# A nanobody against a bacterial EthD domain protein

The surface this nanobody covers is mostly helical. Two stretches of the target, a bacterial EthD domain-containing protein, lie side by side there, mixing nonpolar side chains with polar and charged ones.

Target sequence: MIKRVSFLRRKEGMDREAFLAHWTGPHAAIVRQLPGLRGLRFGRVQSWTPEEAAWDGVGEVWFDSIEAAHEAFATEPYLAMLIADRKLFIGEAQSCFVEEQTVVPPPDGR

Starting nanobody: QVQLVESGGGLVQAGGSLRLACIASGRTSDIVTVAWFRQAPGKEREFVAAINLEFGITYYGESVKGRFTISRDNAKNTVYLQMNRLKPEDTAVYFCAAYLRGKRFRLKDLRQYFWGQGTQVTVSS

In silico complex, binder last:
Amino acid sequence: MIKRVSFLRRKEGMDREAFLAHWTGPHAAIVRQLPGLRGLRFGRVQSWTPEEAAWDGVGEVWFDSIEAAHEAFATEPYLAMLIADRKLFIGEAQSCFVEEQTVVPPPDGR
Amino acid sequence: QVQLVESGGGLVQAGGSLRLACIASGRTSDIVTVAWFRQAPGKEREFVAAINLEFGITYYGESVKGRFTISRDNAKNTVYLQMNRLKPEDTAVYFCAAYLRGKRFRLKDLRQYFWGQGTQVTVSS
């Protein structure tokens, strides 16, 4: 099991609630169609300081392997739709794959 | 369990217009996305346009943006592709595809999409 983590910043000038609504609505509707998707979670970033966090959101998607994830994201029409949809609301994004090691299990249903 | 029929293809002169229709039948209530693709001889299949049926948001390939419009008829299980200012490089077989809401995705186990048979569009100079 592999997880892809994405850090997202909204487009310059975009309202934060509009970003969150598009991300969790139309964008999520594309992502949940990806073949081989095992899990999907959106995290709304919270800030500790007045400078605001550098990111607005953290997205997490699970696949069986990096190869499964690459195949899924390369599948049309999802590849073309995701490329186009990101231009509507994302100003900057950084992503990586992580192999998770559970030290303390998260609460049930989370 | 979903069948798609394309119509509206044909021969047209450059600068002209055509309207393609993608008519869905069968278990259409599970369709969440309809997309158009095209394939010219000797080339790979190219994304043309898509519509998300839940949110009504439309997406376009760069080569057709501003010239083509994807839309739907709420009552008829039909998605249209209006093609304006056609160019010879738009000549291709056009396919529609319907993508279903799945509760579980597996790359090999469940078909989550269906293709139409294709309709030829030929743009003469």

Numbering runs sequentially along each chain, with no antibody scheme. All structures and outcomes here are computed predictions, not measurements. Every swap is made in the nanobody, and each design is built on and compared with the current lead, the best so far.

At the start, the nanobody's CDR2 loop covers target Gly25, Pro26, Ala29, Ile30, Met81, Ala84 and Asp85. CDR1 reaches target Gln33, Pro77 and Met81, while framework Phe37 and Phe47 and CDR3 Tyr99 gather around target Pro77.

## Design 1

Q: What does Ala35→Ser + Phe55→Tyr do?

A: The pair is predicted to diminish binding. In the lead, CDR1 Ala35 rests on target Pro77, and CDR2 Phe55 lies over target Gly25, Pro26 and Ala29. Each swap adds a hydroxyl at a largely nonpolar contact, but the variant has no reliable pose to show whether one or both are responsible.

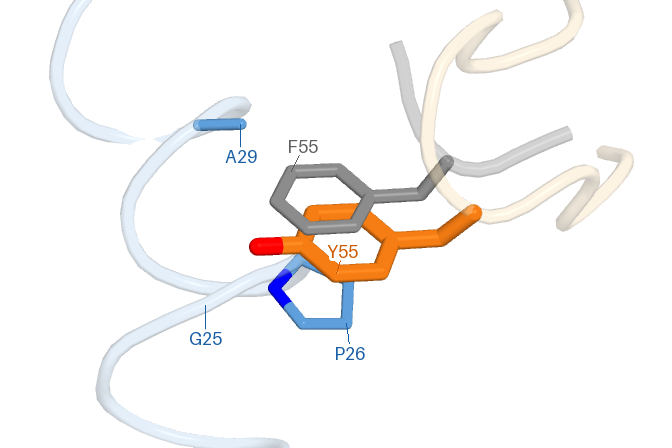
Phe55→Tyr beside target Gly25, Pro26 and Ala29, with the old side chain gray, the new one orange and target residues blue. Here and below, any dashes link polar atoms that lie close in one sampled model; the text goes by what most predictions agree on, which may be fewer bonds.

## Design 2

Q: How does Phe55→Leu + Phe105→Trp fare?

A: Predicted affinity decreases sharply. Leucine removes the flat ring from target Gly25, Pro26 and Ala29. Tryptophan enlarges a CDR3 residue that only grazed target Arg32, Gly36, Leu37 and Arg38. Lost contact or crowding could be the cause, but the model cannot place the variant with confidence.

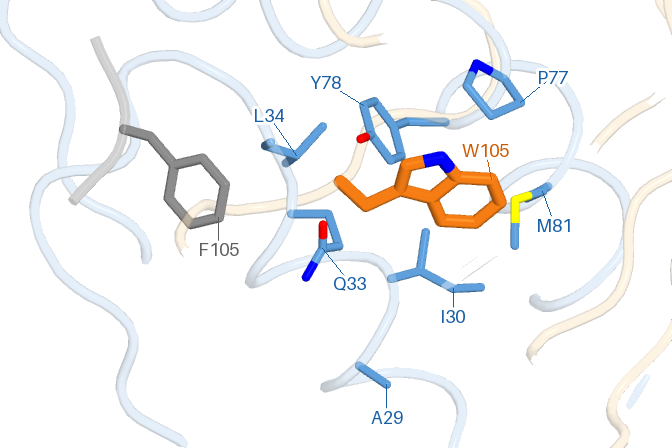
Phe105→Trp laid onto the earlier pose, near target Ile30, Gln33, Tyr78 and Met81.

## Design 3

Q: What follows from Tyr99→Phe?

A: It is predicted to be tolerated, and the lead stays. The CDR3 tyrosine touches target Pro77 and Tyr78, while phenylalanine keeps only Pro77. The ring against the proline appears to matter more than the hydroxyl.

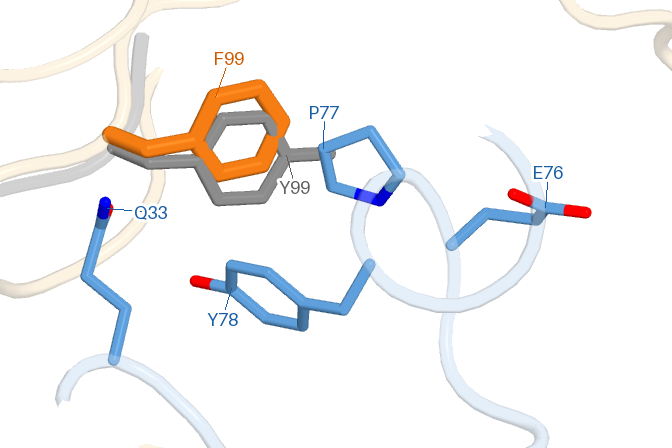
Tyr99→Phe with target Gln33, Glu76, Pro77 and Tyr78.

## Design 4

Q: And Arg106→Ser?

A: Predicted affinity is about unchanged, so the swap is not kept. This CDR3 arginine only brushes target Gly36, and serine makes no lasting contact. There was probably little to lose.

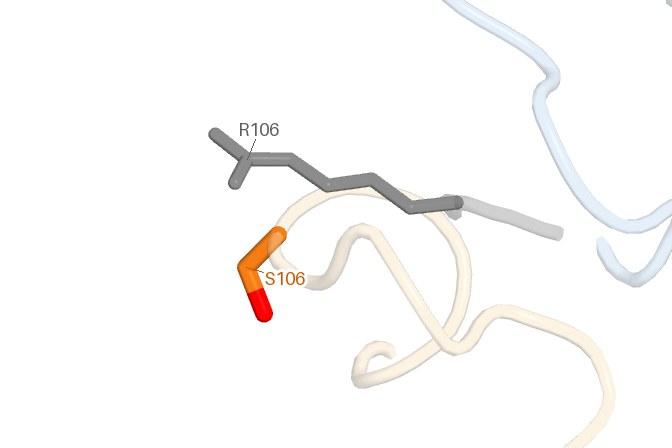
Arg106→Ser with the old binder laid onto the new pose and no target residue close enough to draw.

## Design 5

Q: What is the effect of Phe55→Arg + Gly102→Ala?

A: This design is much less likely to bind, by the model, and has no dependable pose. A flexible, charged chain replaces the ring over target Gly25, Pro26 and Ala29, none of which offers an opposite charge. Alanine may also restrict CDR3 where glycine skimmed target Gln33. The two effects cannot be separated.

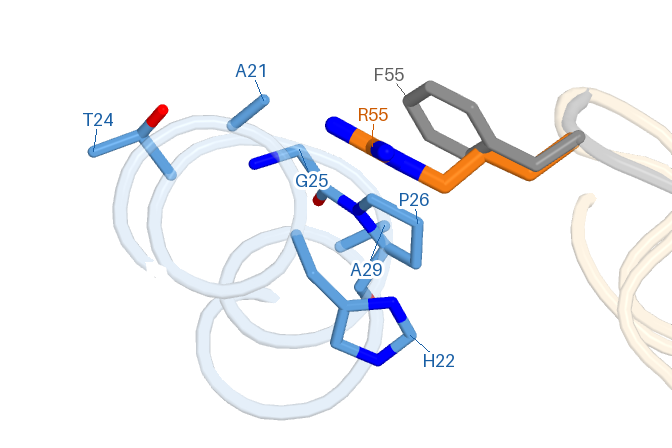
Phe55→Arg laid onto the earlier pose, near target His22, Gly25, Pro26 and Ala29.

## Design 6

Q: What happens with Tyr99→Lys?

A: The swap is predicted to destabilize the complex severely. The ring against target Pro77 and Tyr78 is gone, and no convincing pose remains. Since phenylalanine was tolerated, the likely trouble is trading a broad nonpolar face for a thin, charged chain.

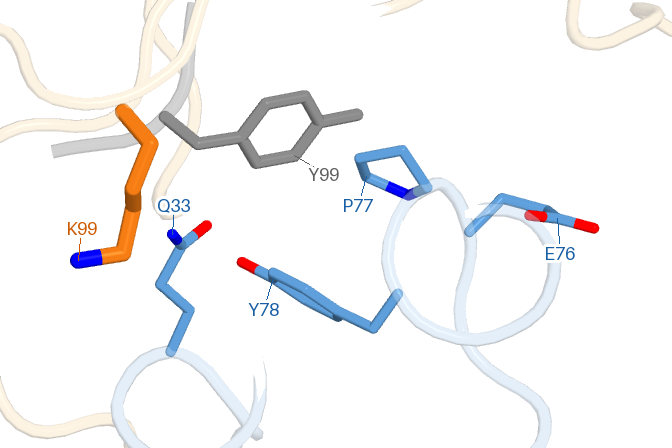
Tyr99→Lys among target Gln33, Glu76, Pro77 and Tyr78.

## Design 7

Q: What about Tyr99→Lys + Phe105→Tyr?

A: This too is predicted to be very damaging, with the pose again uncertain. A hydroxyl on nanobody residue 105, at the fringe near target Arg32 and Arg38, does not make up for losing the ring on target Pro77. Lysine alone caused a large drop, so little is learned about Tyr105.

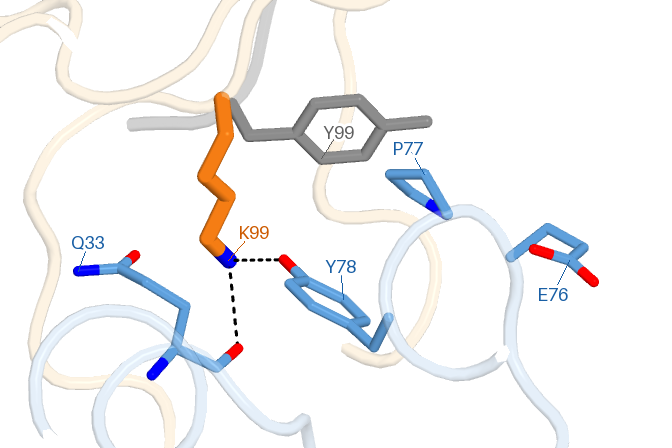
Tyr99→Lys in the double swap, with target Gln33, Glu76, Pro77 and Tyr78.

## Design 8

Q: How does Asn52→Leu + Lys103→Ala fare?

A: Predicted affinity increases greatly, and this becomes the current lead. CDR2 Asn52 hardly reached target Ala29, whereas leucine nestles among target Pro26, Ala29, Ile30 and Met81. Nanobody Thr33 also gains a hydrogen bond to target Gln33. CDR3 residue 103 has no steady contact before or after. Filling a nonpolar hollow with leucine is thus the likelier explanation, though neither swap was tried alone.

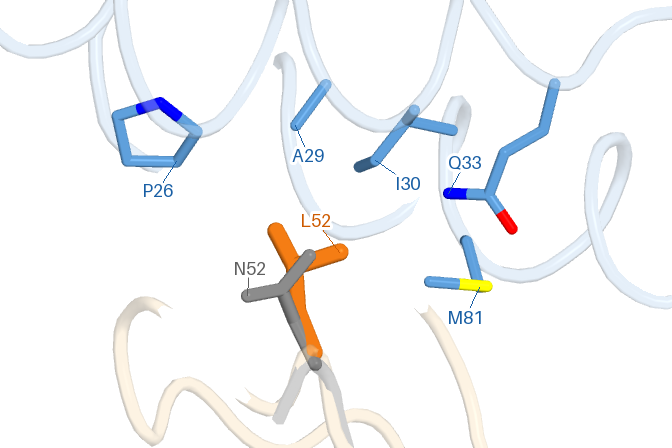
Asn52→Leu with target Pro26, Ala29, Ile30, Gln33 and Met81.

## Design 9

Q: What does Phe55→Tyr + Leu100→Arg do?

A: The pair is predicted to boost binding, and both swaps join the lead. Tyrosine covers target Gly25 and Pro26 just as phenylalanine did. In CDR3, Leu100 had no lasting contact, and arginine touches target Gln33 only lightly. These small differences do not explain the gain. Tyr55 fitting here casts suspicion on Ser35 in design 1, although the background has changed.

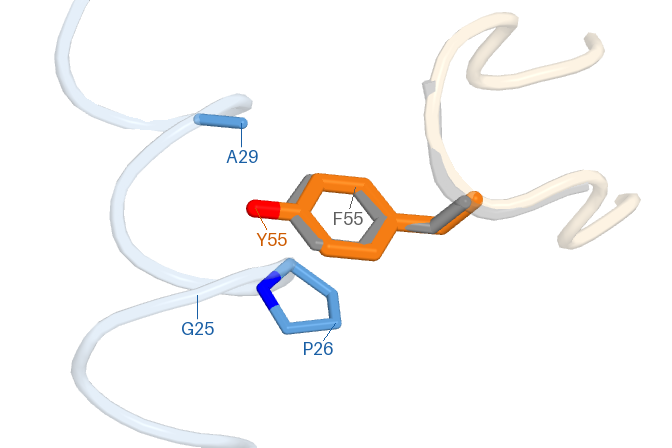
Phe55→Tyr over target Gly25, Pro26 and Ala29.

## Design 10

Q: What comes of Tyr99→Arg + Gly102→Pro?

A: The design is less likely to bind, by the model. Arginine leaves target Pro77 and hydrogen-bonds to target Tyr78 and the backbone of Gln33. Proline, lacking an amide hydrogen, loses the backbone hydrogen bond that Gly102 makes with target Arg32 in this lead. Nanobody Phe47 and Tyr113 pick up contacts with target Glu76 and Pro77 respectively, but the additions apparently do not cover the losses.

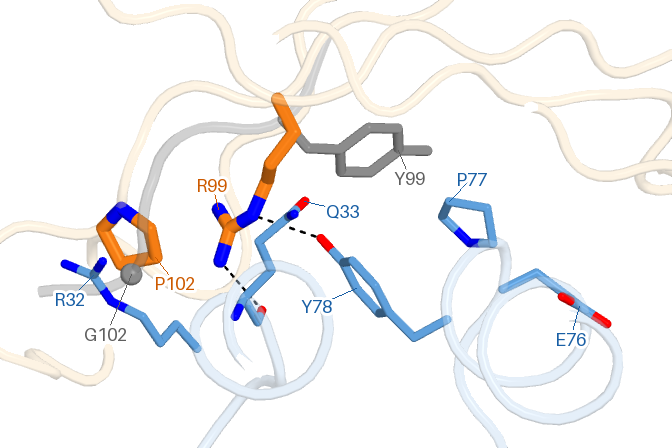
Tyr99→Arg + Gly102→Pro with target Arg32, Gln33, Pro77 and Tyr78.

## Design 11

Q: What is the effect of Ile57→Asn?

A: The model predicts no real change in binding, and the lead keeps isoleucine. Both side chains lean on target Pro26 from CDR2. This contact seems to accept a polar residue of similar size.

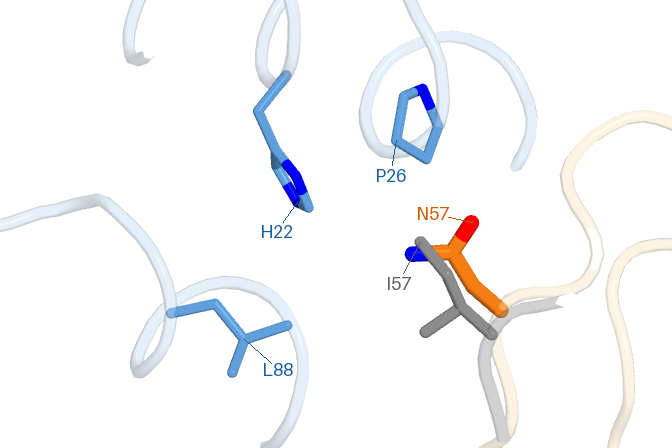
Ile57→Asn near target His22, Pro26 and Leu88.

## Design 12

Q: And Ala35→Gly + Tyr55→His?

A: Together they are predicted to destabilize the complex markedly. Glycine gives up the methyl group that touched target Pro77, while histidine's smaller, more polar ring stays on target Gly25 and Pro26. The pose shifts, with nanobody Leu52 losing target Ala29 and nanobody Tyr113 meeting target Tyr78. A gap beside Pro77 is a plausible cause, but histidine may contribute.

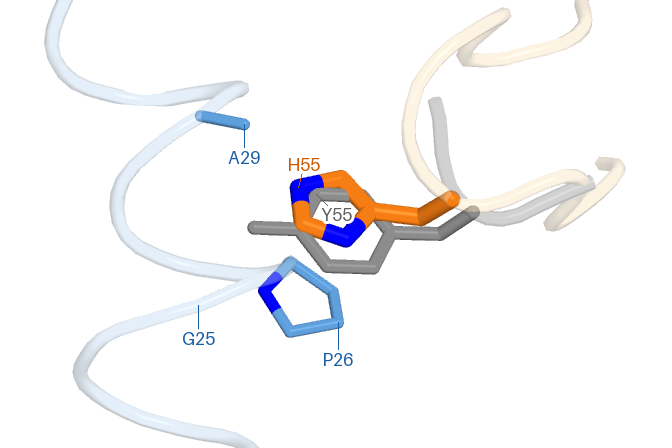
Tyr55→His beside target Gly25, Pro26 and Ala29.

## Design 13

Q: What happens with Tyr99→His?

A: Predicted affinity decreases. Histidine abandons target Pro77 to lie against target Gln33 and hydrogen-bond with it, and the pose moves. As with arginine, a polar contact seems a poor trade for covering the proline. Being aromatic is evidently not enough.

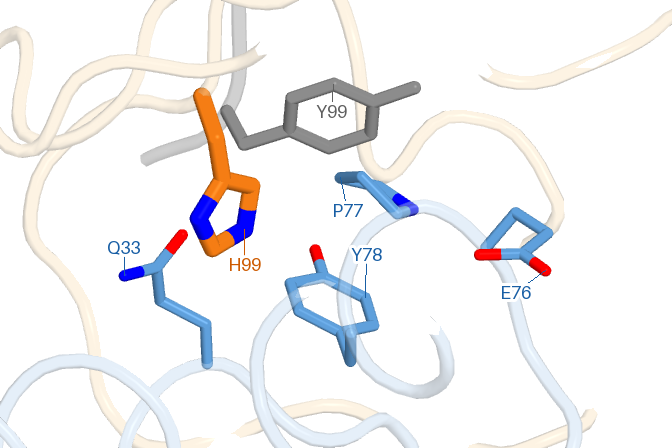
Tyr99→His with target Gln33, Glu76, Pro77 and Tyr78.

## Design 14

Q: How does Tyr59→Met + Tyr99→Phe fare?

A: It is predicted to diminish binding greatly, leaving no trustworthy pose. CDR2 Tyr59 lies along target Met81, Ala84 and Asp85 and hydrogen-bonds to Asp85. Methionine supplies neither the ring nor the hydroxyl. Phe99 kept its contact with target Pro77 and was tolerated on an earlier lead, so Met59 is the stronger suspect.

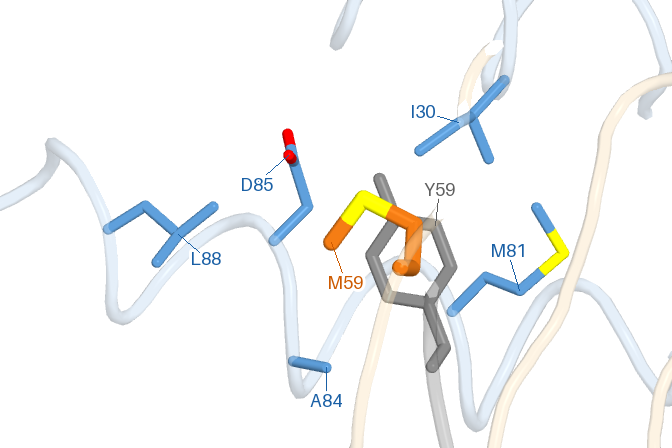
Tyr59→Met near target Ile30, Met81, Ala84 and Asp85.

## Design 15

Q: What follows from Tyr55→Lys + Tyr59→Phe?

A: The model finds this design far less likely to bind. Lysine loses hold of target Gly25 and Pro26. Phenylalanine touches target Pro26, Ile30, Met81 and Asp85 but cannot make the hydrogen bond to Asp85. The nanobody shifts: its Val32 and Thr33 lose their contacts with target Gln33, Thr33 bonds to target Tyr78, and its Phe37 trades target Glu76 for Ala80. Either swap could have set this off.

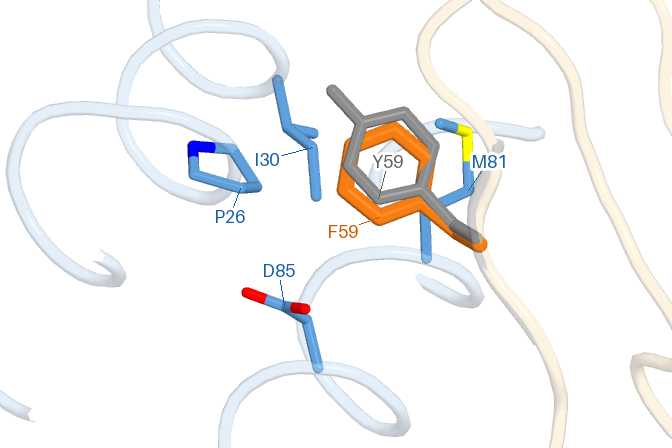
Tyr59→Phe with target Pro26, Ile30, Met81 and Asp85, the old binder laid onto the new pose.

## Design 16

Q: What does Tyr59→Arg + Tyr99→Trp do?

A: Predicted affinity decreases steeply. Arginine keeps tyrosine's neighbors and forms a salt bridge with target Asp85. Tryptophan stays on target Pro77 and hydrogen-bonds to the backbone of target Glu76. Yet the pose shifts, and nanobody Thr33 moves to target Tyr78, losing Gln33 and Met81, while nanobody Val32 also leaves Gln33. The longer and bulkier side chains may win their local contacts at the expense of the overall fit.

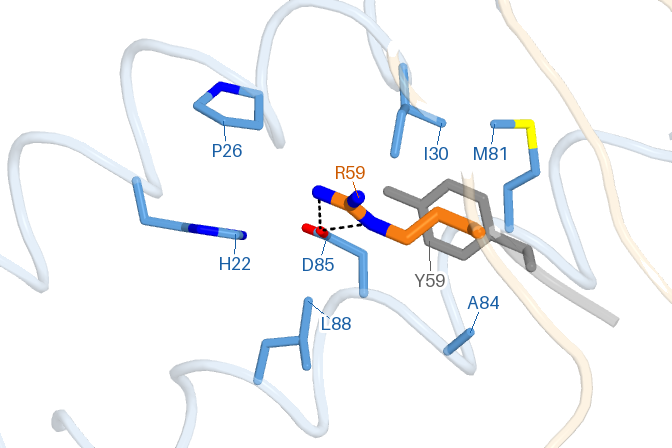
Tyr59→Arg near target Met81, Ala84 and Asp85.

## Design 17

Q: What about Val32→Lys + Tyr55→Arg?

A: The pair is predicted to be highly damaging, and the model settles on no clear pose. CDR1 Val32 sat against target Gln33, and Tyr55 against target Gly25 and Pro26. Both become long, positive side chains at uncharged contacts. Arg55 also featured in design 5, but again its share is unknown.

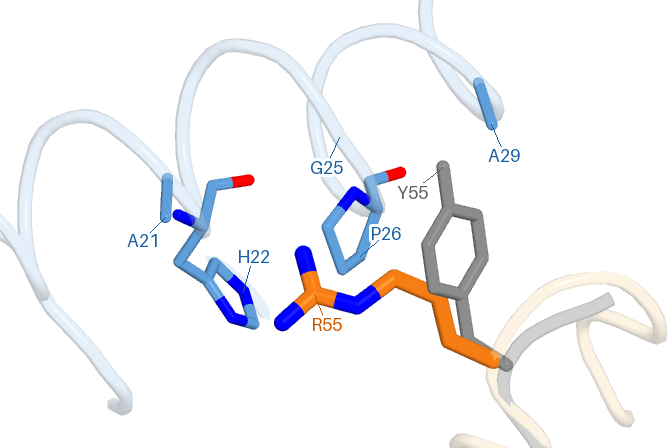
Tyr55→Arg laid onto the earlier pose, near target Gly25, Pro26 and Ala29.

## Design 18

Q: What is the effect of Tyr113→Asn?

A: It is predicted to be advantageous, and it is carried into the lead. Neither residue at this CDR3 position makes steady contact with the target, so the contacts offer no explanation. An indirect effect on the loop's shape is possible.

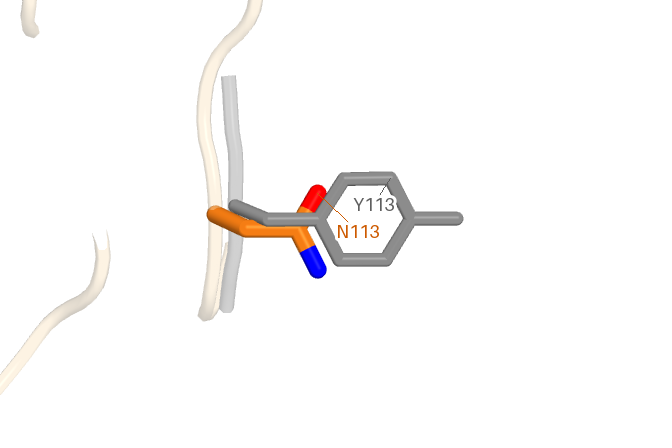
Tyr113→Asn, with no target residue close enough to draw.

## Design 19

Q: What comes of Arg101→Asp?

A: Predicted binding stays about level, and the lead keeps arginine. CDR3 Arg101 lies against target Arg32, positive charge beside positive charge. Aspartate keeps the contact and makes it a salt bridge. Exposure to water may weaken both the repulsion and the attraction.

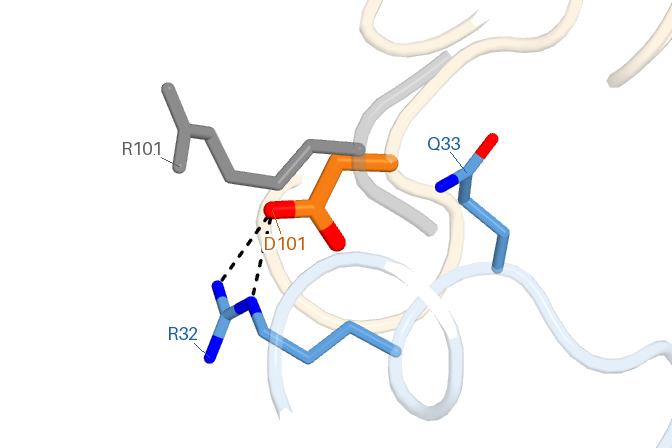
Arg101→Asp with target Arg32 and Gln33.

## What does this target want from a binder?

The best design overall is design 18, carrying Asn52→Leu + Phe55→Tyr + Leu100→Arg + Lys103→Ala + Tyr113→Asn. By the model, it is far more likely to bind than the starting nanobody, and its interface is predicted with confidence.

Final nanobody: QVQLVESGGGLVQAGGSLRLACIASGRTSDIVTVAWFRQAPGKEREFVAAILLEYGITYYGESVKGRFTISRDNAKNTVYLQMNRLKPEDTAVYFCAAYRRGARFRLKDLRQNFWGQGTQVTVSS

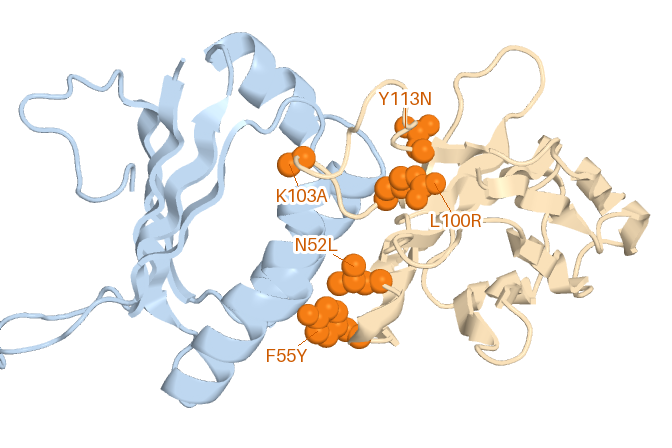
The final complex, with the target pale blue, the binder pale orange and side chains that differ from the start as orange spheres.

The predictions favor close cover of two largely nonpolar patches. On the first, nanobody Leu52 fills the space by target Pro26, Ala29 and Ile30, and Phe or Tyr at position 55 lies over target Gly25 and Pro26. On the second, target Pro77 is enclosed by nanobody Ala35, Phe37, Phe47 and Tyr99, with Phe also tolerated at 99. Nanobody Thr33, Ala50 and Tyr59 cover target Met81, and the favored pose has hydrogen bonds from Tyr59 to target Asp85 and from Thr33 to target Gln33.

The clearest thing to avoid is a charged or small polar replacement for the ring at nanobody position 99. The predictions also argue against replacing Ala35 or Tyr59, or putting Leu, His, Lys or Arg at 55, though that evidence comes only from paired swaps. Nanobody positions 57, 101 and 106 appear more forgiving, and Asn is favored over Tyr at 113 for reasons the contacts do not show. A new salt bridge is no assurance of better predicted binding here, where nonpolar fit and a preserved pose seem to count for more.